The target was a bacterial phage tail protein, and the binder was a 69-residue minibinder.

Target sequence: MAEMVKKHRIGLFINTGTGEAPAWKRVKKTTELTLSMNPQTQEYDYIADEAPTTELQRYAPQINQALTMYKGEDDFEFVYEKFFNLHTGNDAKVDVMIVFMFDEVTGETDKYRAWKSEGIMSISDMDAVNSVINFDLILNGSIQKGTAAVTAGVPVFTAA

Starting binder sequence: GIPGYFKSENEYNEAFERFQRRMARRELGPRAESDDDSDEALRAGEEVQERAQREFRRLVRRARRQQQQ

Predicted starting complex, target first:
């Protein structure tokens, strides 16, 4: 029987630590989780062809987030630091993991297919009336495909 | 077993995953395998992972020293 994939069966995690000592935090109190694939196409009109052809060249994925602001929560505190300090360039980067918890690895309990990527955190606004900080995570470069073993809600990534 | 030096990032991560899972089962009991996604449950899991990371790194450093004897 086919089943709808519900939103909390997709986990978004950000690394608030370092590459050598990661601290994966789930983005929890969000009203938006949209993974926009942003396909990029190219049209070719080869002299030997009667009509132009279209090639899908790449995806430019990004994740739209509307995070409710709770002081003391690690996900908010991390985003707030980038907001307050107006982080750009390398300082706007954060490692991101997306765990597709509806896609369990056959024969493995609590192990799911996952993406890990460098993300660029682009903060658009802080809505003080609704207590929401809005930002995008732009997935930068090559996305590592693999699996995430989730223990007590926290992932460990292994590349394919 | 106690992990020593690793040939790849994947080897490290697989060993760490097993170490963390054992620690979580010991410290959280049934909650380690629960699908409870409350803020309290997720915070507990995050704290266990941070402790497991510190302890695992200590064990790896000790294993490297023993190998160099």
């Amino acid at each position: 029987m086919a089943e709808m994939v519900k939103k909390h069966r997709i986990g978004l995690f950000i690394n608030t630590g370092t590459g050598e000592a990661p601290a994966w935090k789930r983005v929890k109190k969000t009203t938006e989780l949209t993974l926009s694939m942003n396909p990029q196409t190219q049209e070719y009109d080869y002299i030997a062809d009667e009509a132009p052809t279209t090639e899908l060249q790449r995806y430019a994925p990004q994740i739209n987030q509307a995070l409710t602001m709770y002081k003391g929560e690690d996900d908010f505190e991390f985003v707030y630091e980038k907001f307050f300090n107006l982080h750009t360039g390398n300082d706007a980067k954060v490692d991101v993991m997306i765990v597709f918890m509806f896609d369990e690895v056959t024969g493995e309990t609590d192990k799911y297919r996952a993406w890990k990527s460098e993300g660029i955190m682009s903060i658009s606004d802080m809505d003080a009336v609704n207590s929401v900080i809005n930002f995008d995570l732009i997935l930068n470069g090559s996305i590592q495909k693999g699996t995430a073993a989730v223990t007590a809600g926290v992932p460990v990534f292994t590349a394919a | 077993g106690i992990p020593g030096y690793f040939k790849s990032e994947n080897e490290y991560n697989e060993a760490f995953e097993r170490f963390q899972r054992r620690m979580a089962r010991r410290e959280l009991g049934p909650r380690a395998e629960s699908d409870d996604d409350s803020d309290e449950a997720l915070r507990a899991g995050e704290e266990v992972q941070e402790r497991a990371q510190r302890e695992f790194r200590r064990l790896v450093r000790r294993a490297r020293r023993q190998q160099q004897q």

All structures were computed models of the binder with its target, and all binding outcomes were predictions drawn from them rather than measurements.

The L28Y mutation, in the binder's first helix, pushed predicted binding sharply downward. Leu28 had only grazed target Ala152, and with tyrosine the complex could not be modeled reliably. The larger ring may have been hard to accommodate, although so slight a contact did not explain the loss.

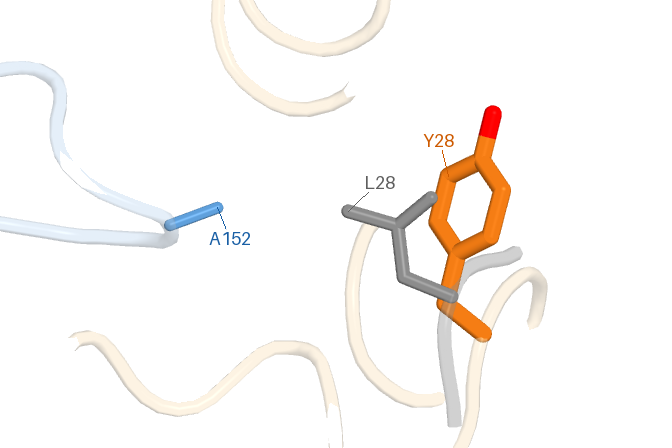
L28Y beside target Ala152, with the old side chain in gray, the new one in orange and the target in blue. These views use one predicted model apiece and draw its polar contacts as dashes; only those that persist from model to model count as bonds in the text.

The E46Y variant, altered in the second helix, was predicted to bind more strongly than the parent sequence. Glu46 had formed a salt bridge with target Lys25 but lay close to the like charge of target Asp74. Tyr46 kept contact with target Lys25 and Val154, rested against Asp74 and hydrogen-bonded to the backbone of Arg26. Binder Gln49 moved its hydrogen bond from the backbone of target Pro155 to that of Trp24, and binder Glu50 lost its salt bridge with Lys25. A neutral ring with a polar tip probably suited this site by covering more surface without repelling Asp74. This variant became the parent sequence.

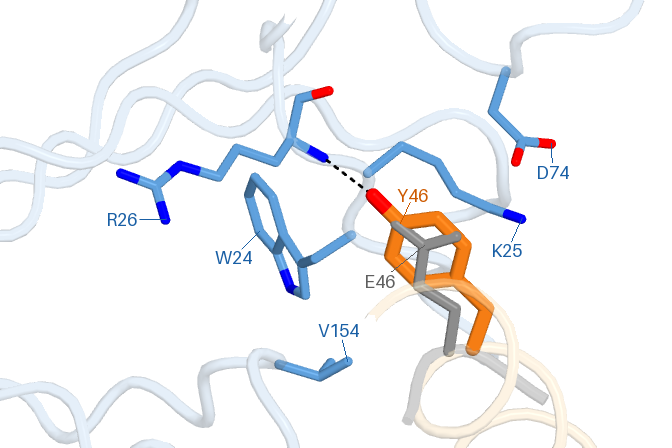
E46Y with target Trp24, Lys25, Arg26, Asp74 and Val154.

With E9D applied in the first helix, predicted binding was maintained. Glu9 had made marginal contact with target Lys116, and the shorter aspartate made no lasting contact, suggesting that this one contributed little. The mutation was not retained.

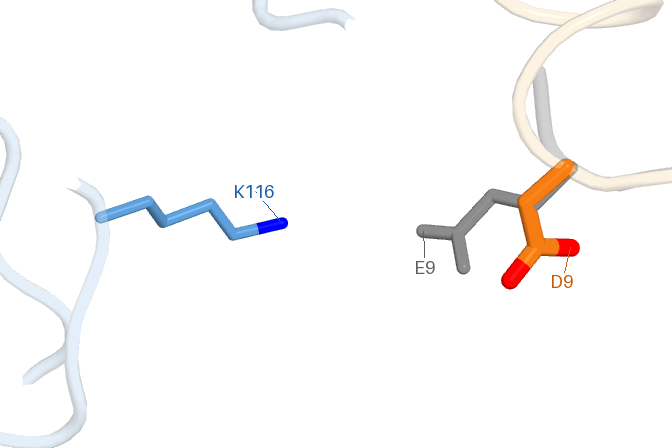
E9D near target Lys116.

Against the parent sequence, E14D in the same helix left predicted affinity essentially unchanged. Glu14 had lain against target Thr158, whereas Asp14 hydrogen-bonded to it, and binder Glu9 gained a salt bridge with target Lys116. These exchanges apparently offered no net benefit, and Glu14 was kept.

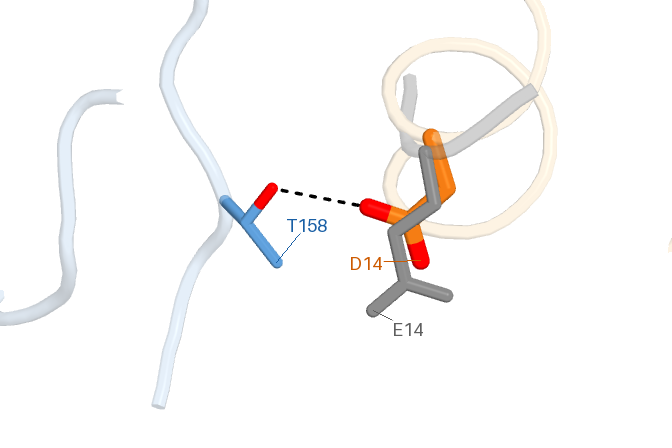
E14D beside target Thr158.

Modeled engagement of the target by the double variant E9R/Y46L, which altered both helices, waned severely. No dependable binding arrangement emerged. Arginine placed a positive charge near target Lys116, while leucine removed the ring and hydroxyl with which Tyr46 had engaged target Lys25, Arg26, Asp74 and Val154. This variant alone could not separate the two effects, and both mutations were discarded.

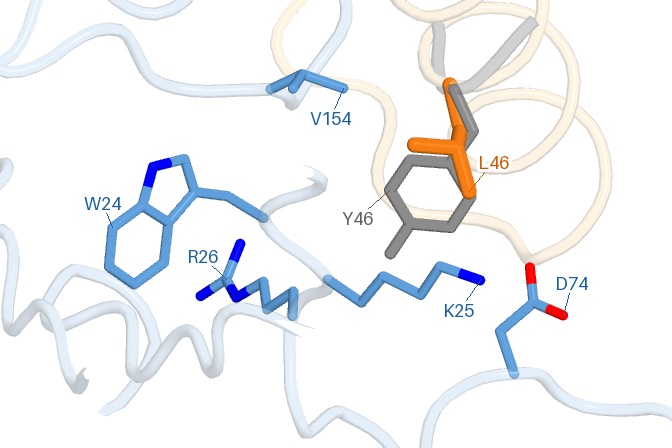
The Y46L mutation of the double variant, with target Trp24, Lys25, Arg26, Asp74 and Val154.

D35E, in the loop between the binder's helices, was classed as neutral for predicted affinity. Asp35 had sat near the like charge of target Asp110, whereas the longer Glu35 brushed target Arg9, and binder Glu9 formed a salt bridge with target Lys116. Easing that possible repulsion seemed to matter little, and the parent sequence was kept.

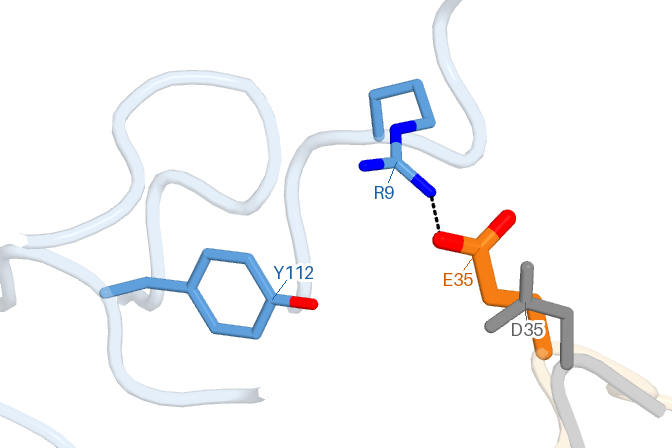
D35E with target Arg9 and Tyr112.

The first-helix mutation F16N drove predicted binding steeply downward. Phe16 had rested on Val156 in a target strand, and the asparagine variant yielded no trustworthy complex. A small polar amide was probably a poor substitute for this hydrophobic contact, and may also have supported the binder's fold less well. Phe16 was retained.

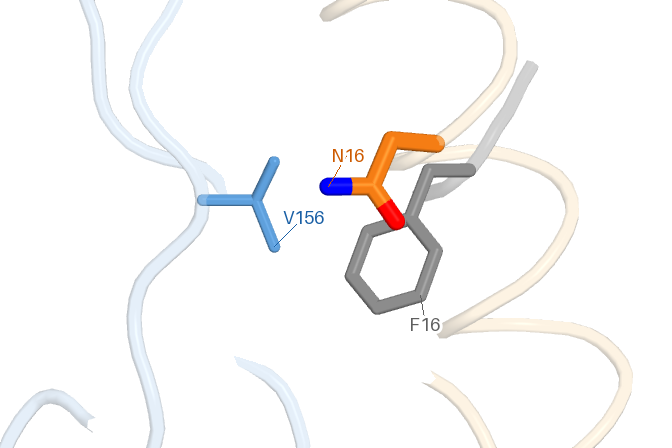
F16N beside target Val156.

The R57I variant, altered in the second helix, was a roughly equivalent binder to the parent sequence in the models. Arg57 had lightly contacted Glu20 and Ala21 in a target loop, and Ile57 reached only Glu20, again lightly. The positive charge appeared dispensable at this edge of the interface, but the mutation brought no gain and was dropped.

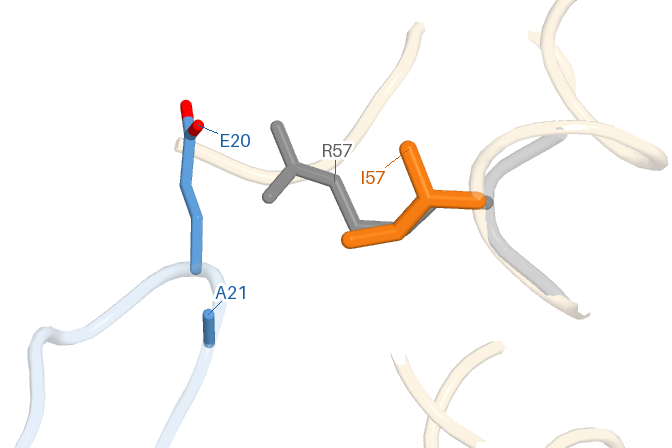
R57I with target Glu20 and Ala21.

With Q53W applied one helical turn earlier, binding was expected to hold steady. Gln53 had contacted target Ala21 and Pro22 and hydrogen-bonded to the Pro22 backbone. Tryptophan, whose ring can also donate a hydrogen bond, preserved both interactions with Pro22 but not the Ala21 contact, while binder Arg57 gained a salt bridge with target Glu20. The extra bulk seemed tolerated without being useful, and it was not adopted.

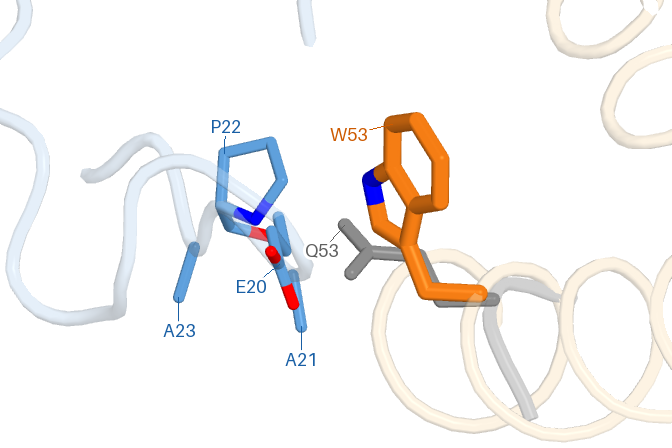
Q53W with target Glu20, Ala21, Pro22 and Ala23.

Relative to the parent sequence, E17S in the first helix was predicted to give a better binder. Glu17 had lain against target Ala149 and Val156, and serine kept only the Val156 contact. Binder Asn13 now also met Val156, and binder Gln20 replaced Arg21 against target Thr151. Removing a long, charged side chain from this largely nonpolar patch may have let the helix settle more favorably on the target strands. E17S was carried forward together with E46Y.

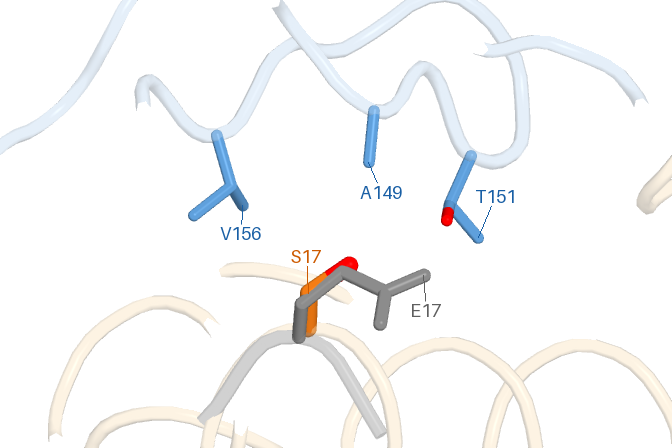
E17S with target Ala149, Thr151 and Val156.

Predicted engagement of the target by the Y46N variant weakened. Asn46 still contacted target Lys25 and hydrogen-bonded to the backbone of Trp24, but it lacked the tyrosine's contacts with Asp74 and Val154 and its bond to Arg26. A short polar side chain apparently replaced only part of what the ring provided, so Tyr46 was kept.

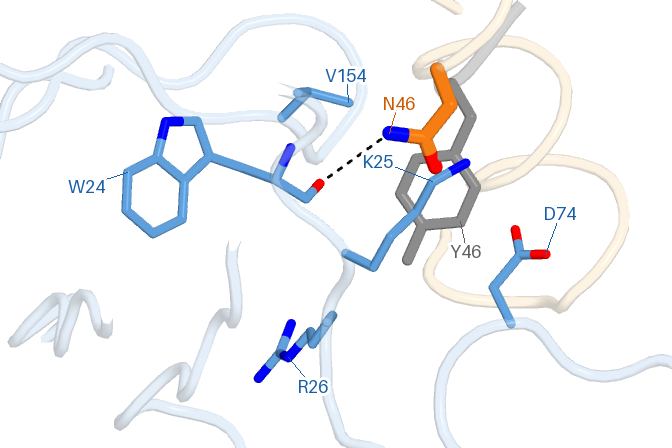
Y46N with target Trp24, Lys25, Arg26, Asp74 and Val154.

The reversion Y46E was classed as strongly affinity-reducing in the predictions. Glutamate restored the salt bridge with target Lys25, but it also returned a negative charge to the vicinity of Asp74 and gave up the Val154 contact and the Arg26 hydrogen bond. Binder Leu42 gained contact with target Lys28, and binder Gln49 bonded to the backbone of target Pro155. These gains evidently did not compensate, and the reversion was rejected.

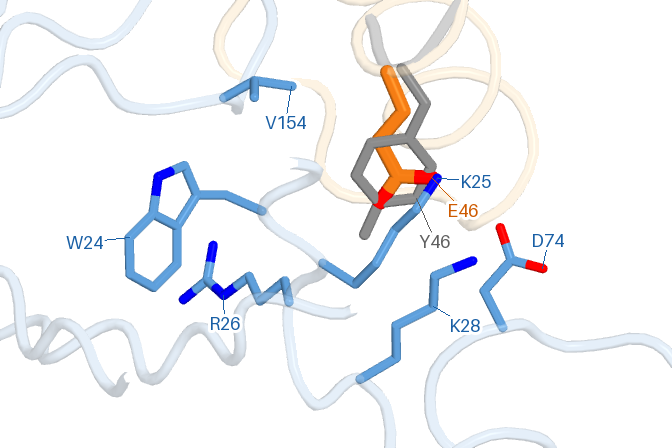
Y46E with target Trp24, Lys25, Arg26, Lys28, Asp74 and Val154.

On its own, Y46L sent predicted binding far downward. The contacts of Tyr46 gave way to a complex that could not be placed with confidence, so this mutation could have sufficed for the earlier loss with E9R/Y46L. Hydrophobicity alone seemed inadequate here, since leucine offered neither a flat ring nor a hydrogen-bonding group. Tyr46 again remained.

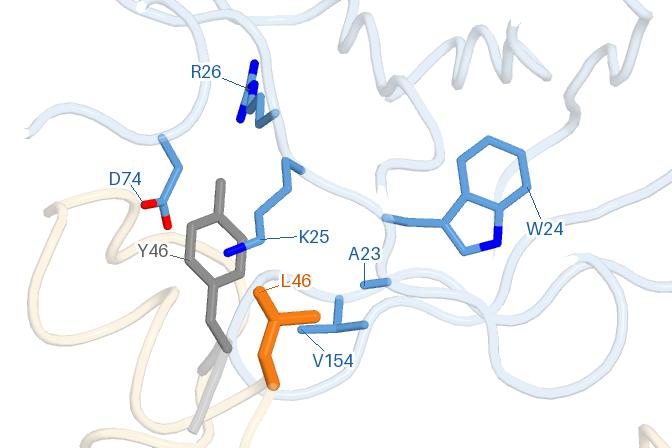
Y46L with target Ala23, Trp24, Lys25, Arg26, Asp74 and Val154.

The R21A variant, altered in the first helix, was modeled as a weaker binder than the parent sequence. Arg21 had loosely contacted target Thr109, Asp110, Ala149, Val150 and Thr151, whereas alanine only grazed Thr151. Binder Gln20 also lost its contact with Thr151, although binder Gln49 gained one with target Ala23. The arginine's reach and its positive charge near Asp110 probably mattered more than its light contacts implied, and it was retained.

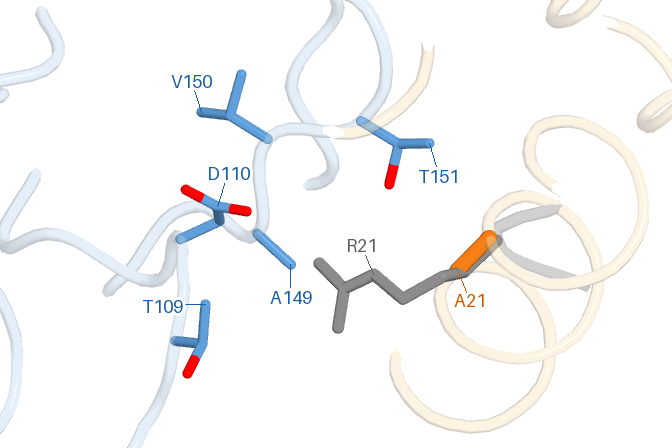
R21A with target Thr109, Asp110, Ala149, Val150 and Thr151.

With R21Y and the loop mutation S38Y applied together, predicted binding was greatly reduced. Tyr21 kept only a faint contact with target Thr151. Ser38 had skimmed target Lys28, and Tyr38 instead hydrogen-bonded to target Arg26. Two hydrogen bonds from the binder's loop disappeared, one from Ala32 to target Ala152 and one from Asp37 to target Lys28. Loss of the arginine, displacement of the loop or both could have been responsible, and neither mutation was kept.

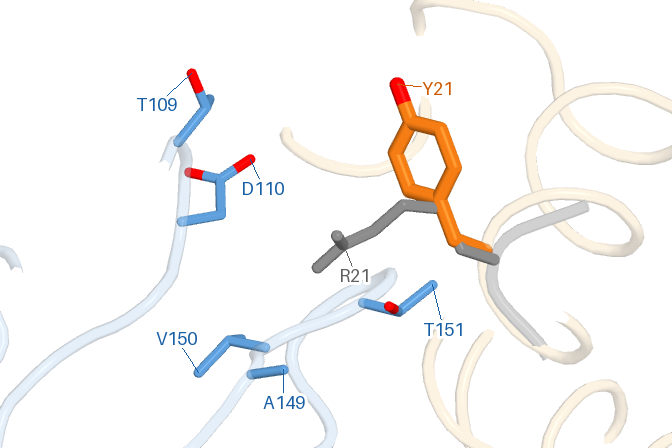
The R21Y mutation of the double variant, with target Thr109, Asp110, Ala149, Val150 and Thr151.

Against the parent sequence, which now carried Ser17, a repeat of D35E left predicted binding about the same. Asp35 had no persistent target contact in this background, while Glu35 formed a salt bridge with target Arg9. An exposed ion pair on a loop may yield little net energy, and the mutation was set aside.

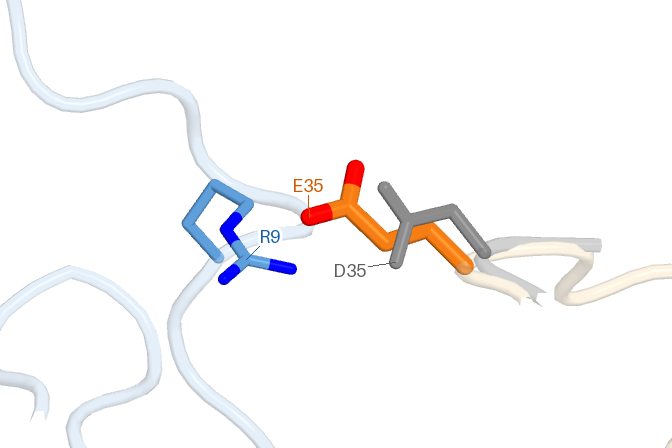
D35E beside target Arg9.

Modeled engagement of the target by the G4A/Q53V variant intensified. Position 4, in the binder's N-terminal loop, made no stable target contact as either glycine or alanine. Val53 gave up the glutamine's hydrogen bond to the backbone of target Pro22 but nestled against both Ala21 and Pro22. Binder Gln49 gained contacts with target Ala23 and Trp24, and binder Arg57 with target Glu20, while the contact of binder Asn13 with target Val156 and the salt bridge of binder Arg43 with target Glu73 were lost. A compact nonpolar side chain plausibly fitted this target loop well, but an indirect effect of Ala4 could not be excluded. Both mutations entered the parent sequence.

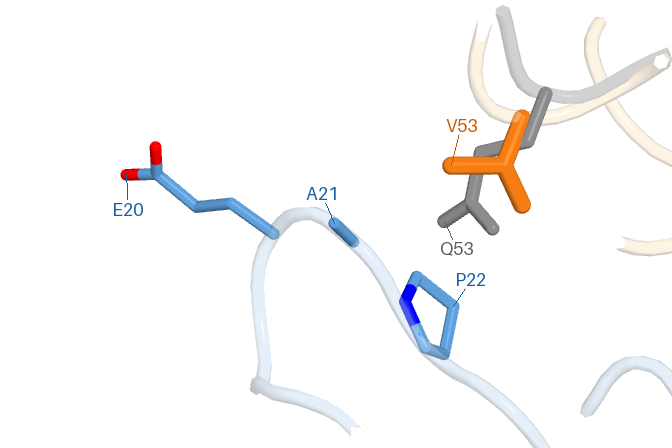
The Q53V mutation of the double variant, with target Glu20, Ala21 and Pro22.

R21V was classed as sharply lowering predicted affinity. In this parent sequence Arg21 formed a salt bridge with target Asp110, whereas valine lay against Thr151 and lost the ion pair. As with the other replacements here, removal of the long, positive side chain was a likely cause, and valine's poor fit to helices may have added to it. The mutation was rejected.

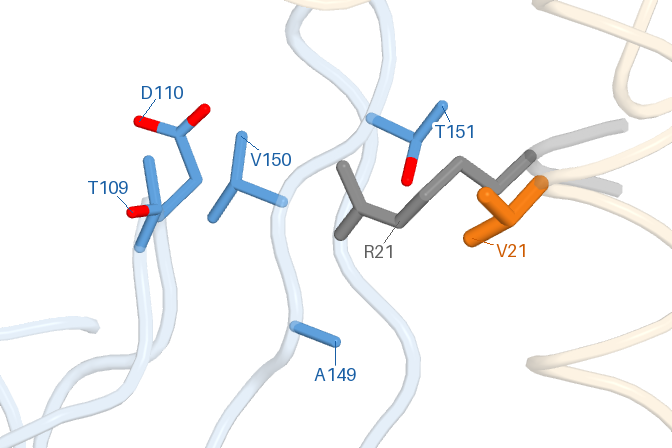
R21V with target Thr109, Asp110, Ala149, Val150 and Thr151.

The best design combined G4A, E17S, E46Y and Q53V. Its interface was modeled with confidence, and it was predicted to bind far better than the starting sequence.

Final binder sequence: GIPAYFKSENEYNEAFSRFQRRMARRELGPRAESDDDSDEALRAGYEVQERAVREFRRLVRRARRQQQQ

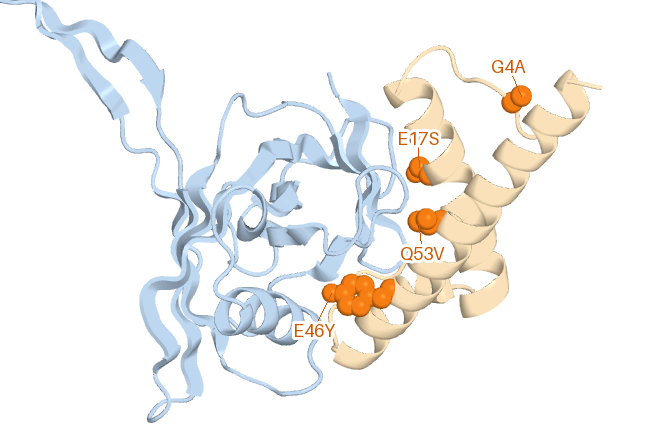
The final complex, with the target in pale blue, the binder in pale orange and the side chains that differ from the start as orange spheres.

Overall, the predictions favored a binder that engaged the target strands with both helices. In the second helix, they favored tyrosine at position 46, lying against target Lys25, Asp74 and Val154 and bonding to the backbone of Arg26. Valine at position 53 appeared to suit target Ala21 and Pro22, although it was tested only alongside Ala4. In the first helix, they favored hydrophobic Phe16 and small, uncharged Ser17 against target Val156, with long, positive Arg21 within reach of target Asp110. Hydrogen bonds from binder Asn10, Asn13, Ala32 and Gln49 to the target backbone also featured in the final model, but these positions were not varied.

The predictions disfavored glutamate, asparagine or leucine at binder position 46, asparagine at 16, tyrosine at 28 and every tested replacement of Arg21. Conservative acidic exchanges at positions 9, 14 and 35, like isoleucine at 57, made little predicted difference, even where they added a hydrogen bond or salt bridge.